The target is an ADP-ribosyl-(dinitrogen reductase) hydrolase from Xanthomonadales, or possibly one domain of it. Its site combines exposed aromatic side chains with charged residues, spread over helices, strands and loops.

Target sequence: MIIPEPILAKIGTASHGNVSRREVEECFFNNAGRYATDTRPEHRSHGGSPTYWFVAETNHRRLLKIMFVRDGQDIHLKSAYPAAVHVAELFNRKTK

Starting nanobody, numbered sequentially along the chain: EVQLVESGGGLVQAGGSLRLSCAASGSIYRFFIMRWYRQAPGKQRELVASIMNSGLTQYVDSVKGRFTISRDNAENTLYLQMNSLKPEDTAVYYCWDFDLLEGLRNYWGQGTQVTVSS

Predicted starting complex, target first:
């Protein structure tokens, strides 16, 4: 997993919920293998690849929304921030 | 398309060791997360261990210090070294991987039986 330095700095700010690299890693470990696709054109990466996202807990029960894109044989984190209840509910509906 | 084939299961006495392997074939790509799960008869499948492509690992509490997950990226192979085995470790062990190809697919192996006698 690749977390670009600008992304790491952004998610670590108070305005984005003080999310650490470790918390992002925990969310990937704790994810039940379900991912949603954001198909909105304004959220596609350079080159047209969709943004994938999921909601999962950290090891300390902090609920985060994680957004990433695929880059060859790896992923790049796009964003991470605390998930609202309605976002978690939407994730569950889209991945059932 | 990815195929996962587990091996290394068998019958072992309590306190013994086994090393499970999971060979991945099909598409050439680096797995982002690979996992071992296990399922005992009449129970739900449970997570045992996970490894990221970075080498970072996580374990369920009941196997910490006894089991070691590892991967060989060059051979596309996942391992589980199981030491100090207990009868409660008896289960079918499955490897799992997450494929980031179109459709967000994940793959399961067919499983390998581990039986630990007291």
């Amino acid at each position: 997993m690749i977390i670009p330095e600008p992304i790491l700095a952004k998610i670590g700010t108070a305005s984005h919920g003080n999310v650490s690299r470790r918390e992002v890693e925990e969310c990937f470990f704790n994810n039940a293998g379900r991912y949603a696709t954001d198909t909105r054109p304004e959220h596609r990466s350079h080159g047209g690849s969709p943004t994938y996202w999921f909601v999962a807990e950290t090891n300390h029960r902090r609920l985060l929304k994680i957004m990433f894109v695929r880059d060859g044989q790896d992923i790049h984190l796009k964003s991470a921030y605390p998930a609202a209840v309605h976002v978690a509910e939407l994730f569950n509906r889209k991945t059932k | 398309e990815v195929q996962l084939v587990e091996s290394g299961g068998g019958l072992v006495q309590a306190g013994g060791s086994l090393r499970l392997s999971c060979a991945a074939s099909g598409s050439i790509y680096r797995f982002f997360i690979m996992r071992w799960y296990r399922q005992a008869p009449g129970k739900q499948r449970e997570l045992v261990a996970s490894i990221m492509n970075s080498g970072l690992t996580q374990y369920v509490d009941s196997v910490k210090g006894r089991f070691t997950i590892s991967r060989d990226n060059a051979e596309n192979t996942l391992y589980l070294q199981m030491n100090s085995l207990k009868p409660e470790d008896t289960a079918v062990y499955y490897c799992w991987d997450f494929d980031l190809l179109e459709g967000l697919r994940n793959y399961w192996g067919q499983g390998t039986q581990v039986t630990v006698s007291s």

All structures and binding changes here are computed, and none has been checked by experiment.

Initially, the binder's CDR1 and CDR2 loops gather around target F28 and F29, while CDR3 reaches target Y35, Y52 and R70. Each trial modifies the incumbent, the best design so far, and is compared with it.

## Trial 1

What does N53L/L101Y do?

Prediction: Binding is expected to diminish. In CDR2, N53 hydrogen-bonds to target D74, which leucine's side chain cannot do; in CDR3, L101 only grazes target R70. The variant has no reliable pose, so blaming the lost bond remains an inference.

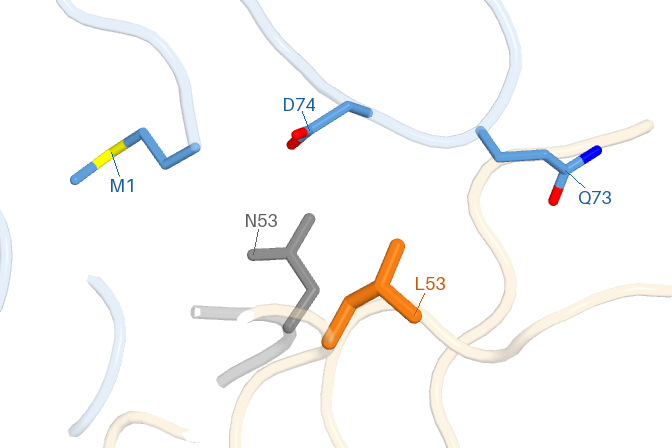
N53L near target M1, Q73 and D74, with the old side chain gray, the new one orange and target residues blue. The close-ups each come from a single predicted structure, whose polar contacts are dashed; the text follows the consensus of the predictions, so the two can differ.

## Trial 2

How does F32L/S50Y/L101F fare?

Prediction: The trio is predicted to diminish binding sharply. Binder F32, in CDR1, rests against target M1, F28 and I75, and S50, in CDR2, against target F29. Leucine may underfill the first spot and tyrosine crowd the second, but the new pose is uncertain.

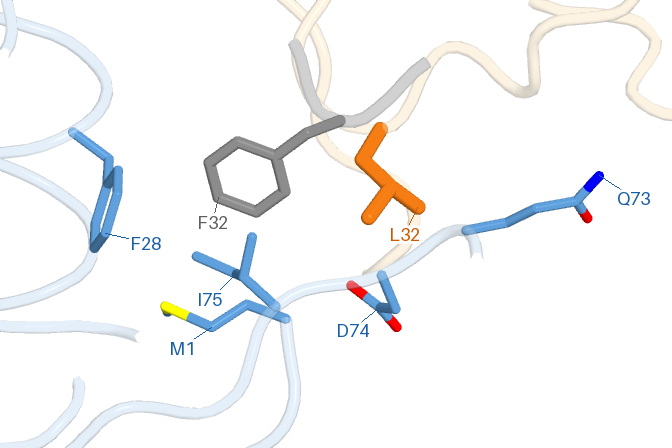
F32L laid onto the incumbent's pose, near target M1, F28 and I75.

## Trial 3

What follows from Y29V/R30H/F32Y, all in CDR1?

Prediction: Modelled binding diminishes. Binder Y29 leans on target Q73, which R30 just brushes. Valine shortens the reach, and tyrosine at 32 brings a hydroxyl to a greasy patch. Without a dependable pose, these are only possible causes.

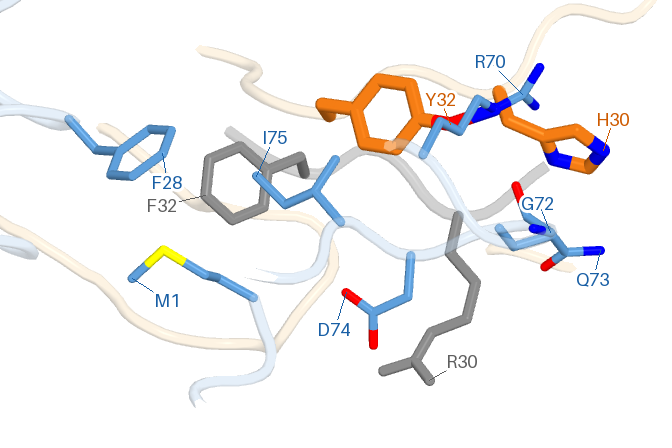
F32Y and R30H near target M1, F28, Q73 and I75.

## Trial 4

What about three arginines, F32R/Q58R/E102R?

Prediction: They are predicted to diminish binding, with no trustworthy pose. Binder Q58 lies against target F29, while E102 makes no lasting contact. Putting a charge in F32's nonpolar surroundings is a plausible cost.

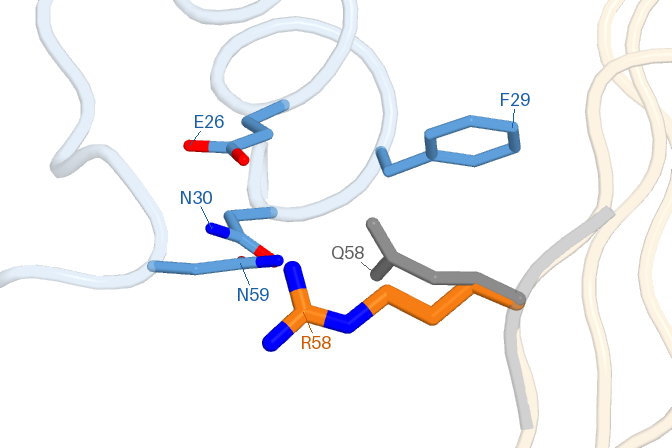
Q58R laid onto the incumbent's pose, near target E26, F29, N30 and N59.

## Trial 5

What happens with L100V/L101A in CDR3?

Prediction: The pair is predicted to boost binding and becomes the incumbent. V100 keeps leucine's backbone hydrogen bond to target R70 and its contact with I75, and now also nestles against R70 and D74. A101 still only skims R70. Shorter side chains may let the loop settle closer.

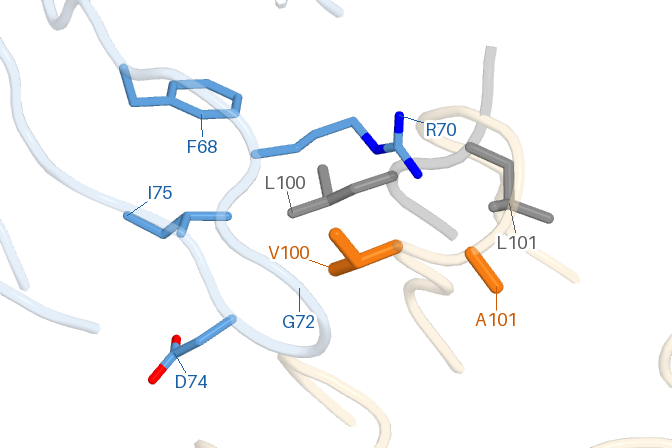
L100V and L101A near target R70, D74 and I75.

## Trial 6

How does L56R/N106Q compare?

Prediction: Computed binding diminishes. In CDR2, R56 retains leucine's contacts with target E25 and F29 and adds a salt bridge to E25, but also presses against positively charged target R22. In CDR3, Q106 barely reaches target A32 and G33, much as asparagine grazed G33. Repulsion may offset the bridge, though the contacts leave the loss unexplained.

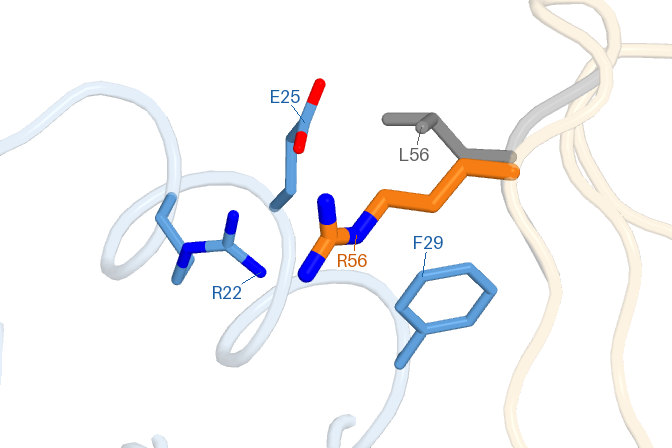
L56R near target R22, E25 and F29.

## Trial 7

What does L56R/T57R/N106Q give?

Prediction: Binding is predicted to stay about level, so the incumbent remains. R56 again bridges to target E25 near R22, while Q106 now hydrogen-bonds to the backbone of target G33. T57R alone separates this from trial 6, yet either residue at 57 scarcely meets target F29, suggesting an indirect benefit.

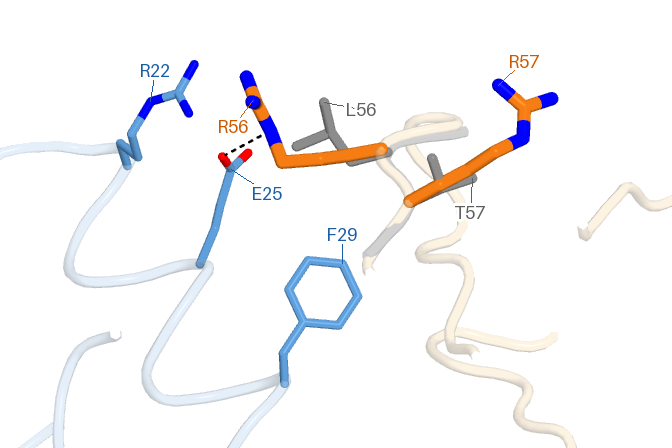
L56R and T57R near target R22, E25 and F29.

## Trial 8

Where does N53R/G103D/L104I lead?

Prediction: Binding is expected to diminish. R53 exchanges hydrogen bonds to target D74 and the M1 backbone for a D74 salt bridge and a bond to the Q73 backbone. In CDR3, D103 makes only glancing contact, and the E102 backbone gains a bond to target R70. I104 keeps target Y35, Y52 and R70 but loses F68, perhaps because its branching fits this aromatic cluster less well.

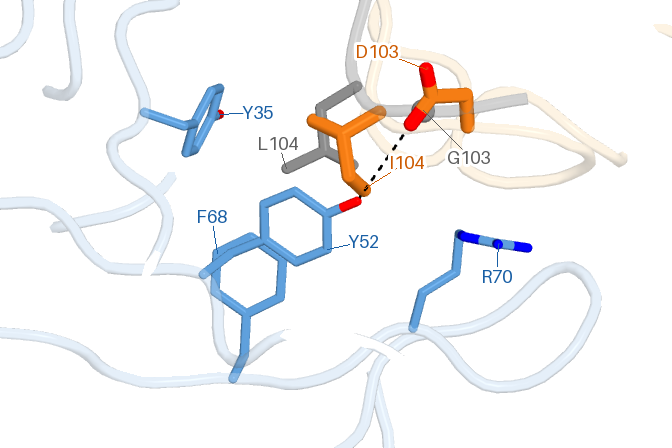
L104I and G103D near target Y35, Y52, F68 and R70.

## Trial 9

What comes of F32Y/S50N/A101L?

Prediction: Modelled binding diminishes greatly, and the pose is unreliable. The replacements add a hydroxyl near target F28, enlarge the small residue beside target F29 and undo part of trial 5. Any of these could contribute.

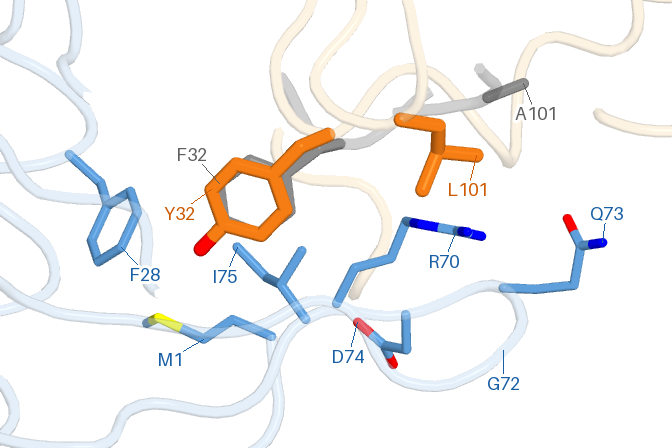
F32Y and A101L near target M1, F28, R70 and I75.

## Trial 10

How does the binder respond to F32N/N53G/V100I?

Prediction: The set is predicted to diminish binding steeply. It removes the ring that meets target F28 and the amide that bonds to target D74, while adding bulk beside target I75. No credible pose emerges to show which matters most.

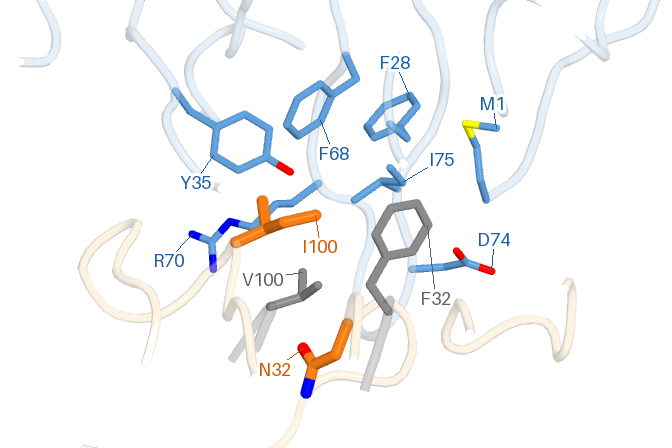
V100I and F32N near target M1, F28, R70 and I75.

## Trial 11

What is the effect of L56R/T57R/F98L?

Prediction: A boost in binding is predicted, making this the incumbent. R56 forms its salt bridge with target E25, still near R22, and R57 remains peripheral. In CDR3, L98 lies against target Y35 as phenylalanine did, so a ring seems unnecessary there. Relative to trial 7, F98L is present and N106Q absent, so neither difference is isolated.

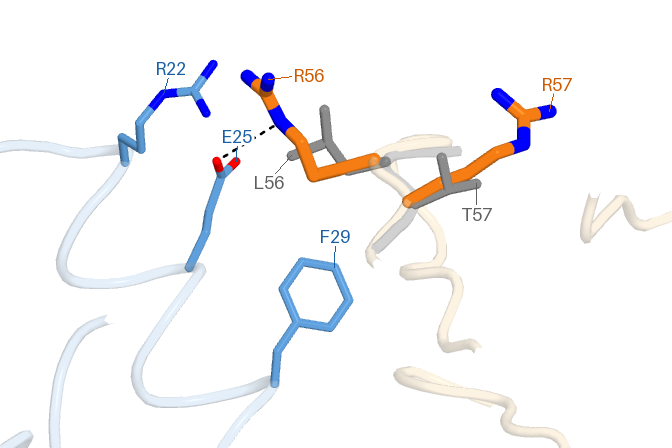
L56R and T57R near target R22, E25 and F29.

## Trial 12

What does I51L/M52F/L98A bring?

Prediction: Expected binding diminishes markedly, with no convincing pose. In CDR2, I51 hardly meets the target, but flexible M52 fits against target E25 and F29, where a rigid ring may be awkward. Alanine at 98 may also fall short of target Y35.

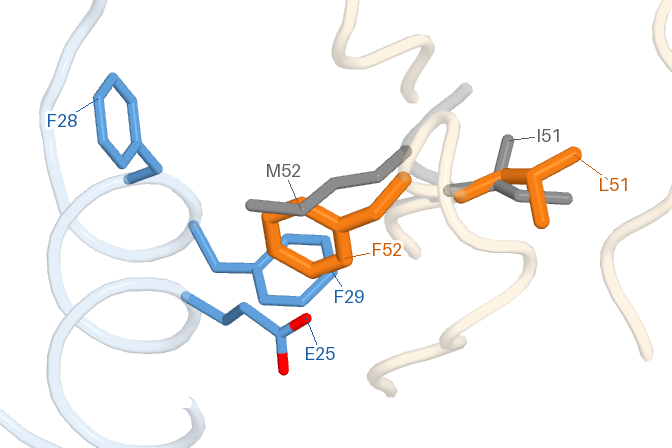
M52F and I51L laid onto the incumbent's pose, near target E25, F28 and F29.

## Trial 13

How does I33L/N106Q perform?

Prediction: These replacements are predicted to boost binding, and the incumbent now carries both. Binder residue 33, in CDR1, shifts its contact from target F28 to F29, and the longer Q106 hydrogen-bonds to the backbone of target G33. Binder A101 takes over V100's backbone bond to target R70 and adds one to G72. The gain may reflect this wider settling.

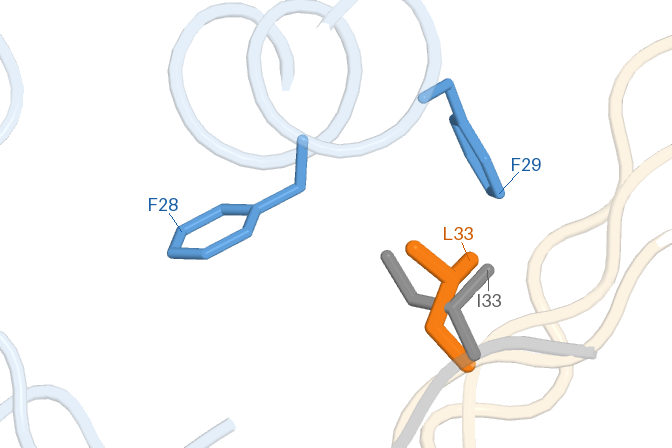
I33L near target F28 and F29.

## Trial 14

What changes with R30S/F31V in CDR1?

Prediction: Computed binding is essentially unchanged, and the incumbent stays. S30 sits more closely against target Q73, while V31 loses phenylalanine's faint touch there. Binder V100 regains its bond to target R70 as A101 loses its bond to G72. This edge of the interface appears tolerant.

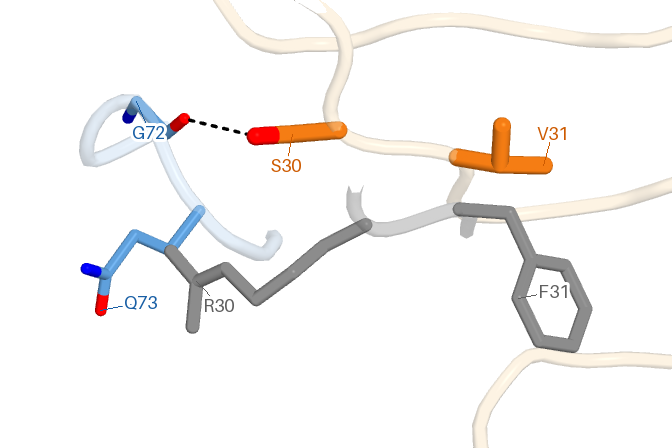
R30S and F31V near target G72 and Q73, with the old binder laid onto the new pose.

## Trial 15

What results from L33V/L104Y?

Prediction: The pair is predicted to diminish binding heavily. Valine may not reach target F29, and tyrosine may overfill leucine's space among target Y35, Y52, F68 and R70. The pose is too uncertain to confirm either idea.

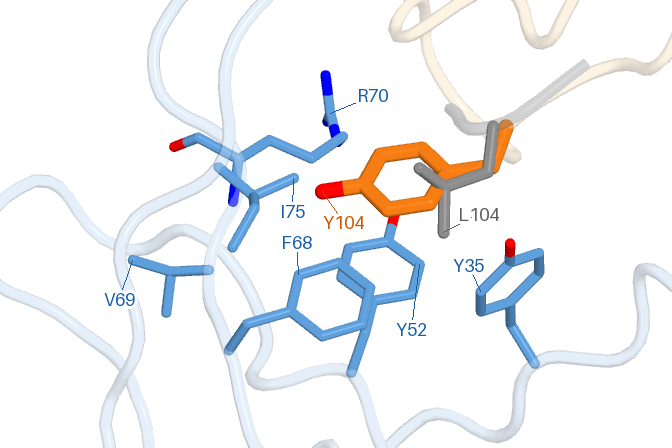
L104Y laid onto the incumbent's pose, near target Y35, Y52, F68 and R70.

## Trial 16

What does M52Y/R56H/V100F do?

Prediction: Modelled binding diminishes severely, without a reliable pose. Rings replace methionine beside target F28 and F29 and valine beside target R70 and I75, possibly crowding both spots. Histidine, shorter and mostly neutral, is unlikely to preserve R56's salt bridge to target E25.

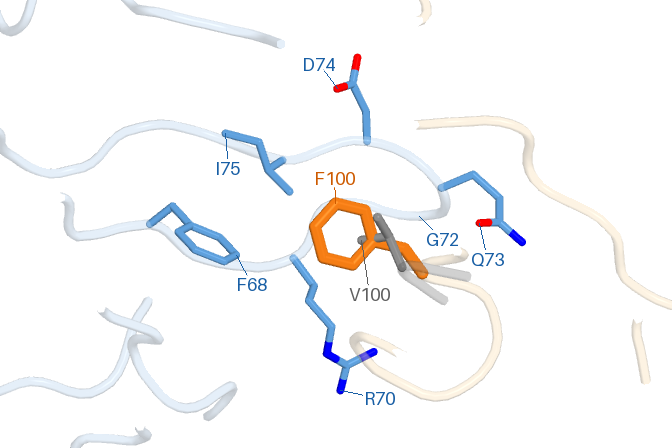
V100F laid onto the incumbent's pose, near target R70, Q73, D74 and I75.

## What the target wants

The best design comes from trial 13 and carries I33L/L56R/T57R/F98L/L100V/L101A/N106Q. It is predicted to bind far better than the start, with a confidently modelled interface.

Final sequence: EVQLVESGGGLVQAGGSLRLSCAASGSIYRFFLMRWYRQAPGKQRELVASIMNSGRRQYVDSVKGRFTISRDNAENTLYLQMNSLKPEDTAVYYCWDLDVAEGLRQYWGQGTQVTVSS

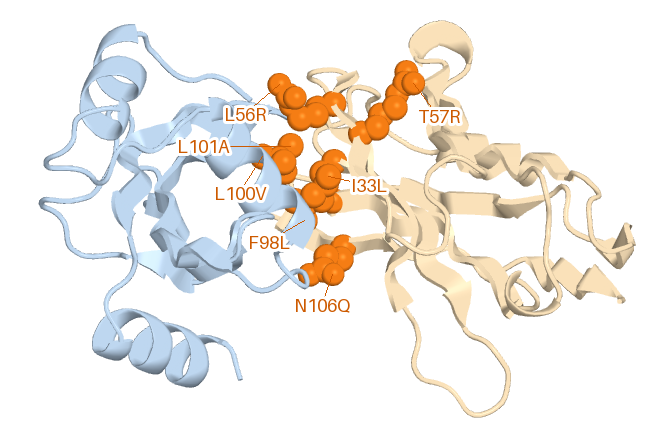
The final complex, with the target pale blue, the binder pale orange and side chains that differ from the start as orange spheres.

The predictions favor nonpolar cover for target F28 and F29, supplied by binder F32, L33 and flexible M52, with small S50 alongside. In CDR3 they favor leucines at 98 and 104 against target Y35 and its neighbors, and compact V100 and A101, whose backbones bond to target R70, G72 and Q73.

Polar partners complete the modelled interface. Binder R35, never varied, bonds to the backbone of target F28, F29 and N31; N53 meets target D74; and Q106 reaches the backbone of target G33. Binder R56 pairs with target E25, though the nearby target R22 may limit its value.

The predictions argue against replacing binder F32 or N53, and against aromatic rings at binder positions 50, 52, 100, 101 and 104. These replacements always came with others, so the warnings apply most firmly to the combinations tried.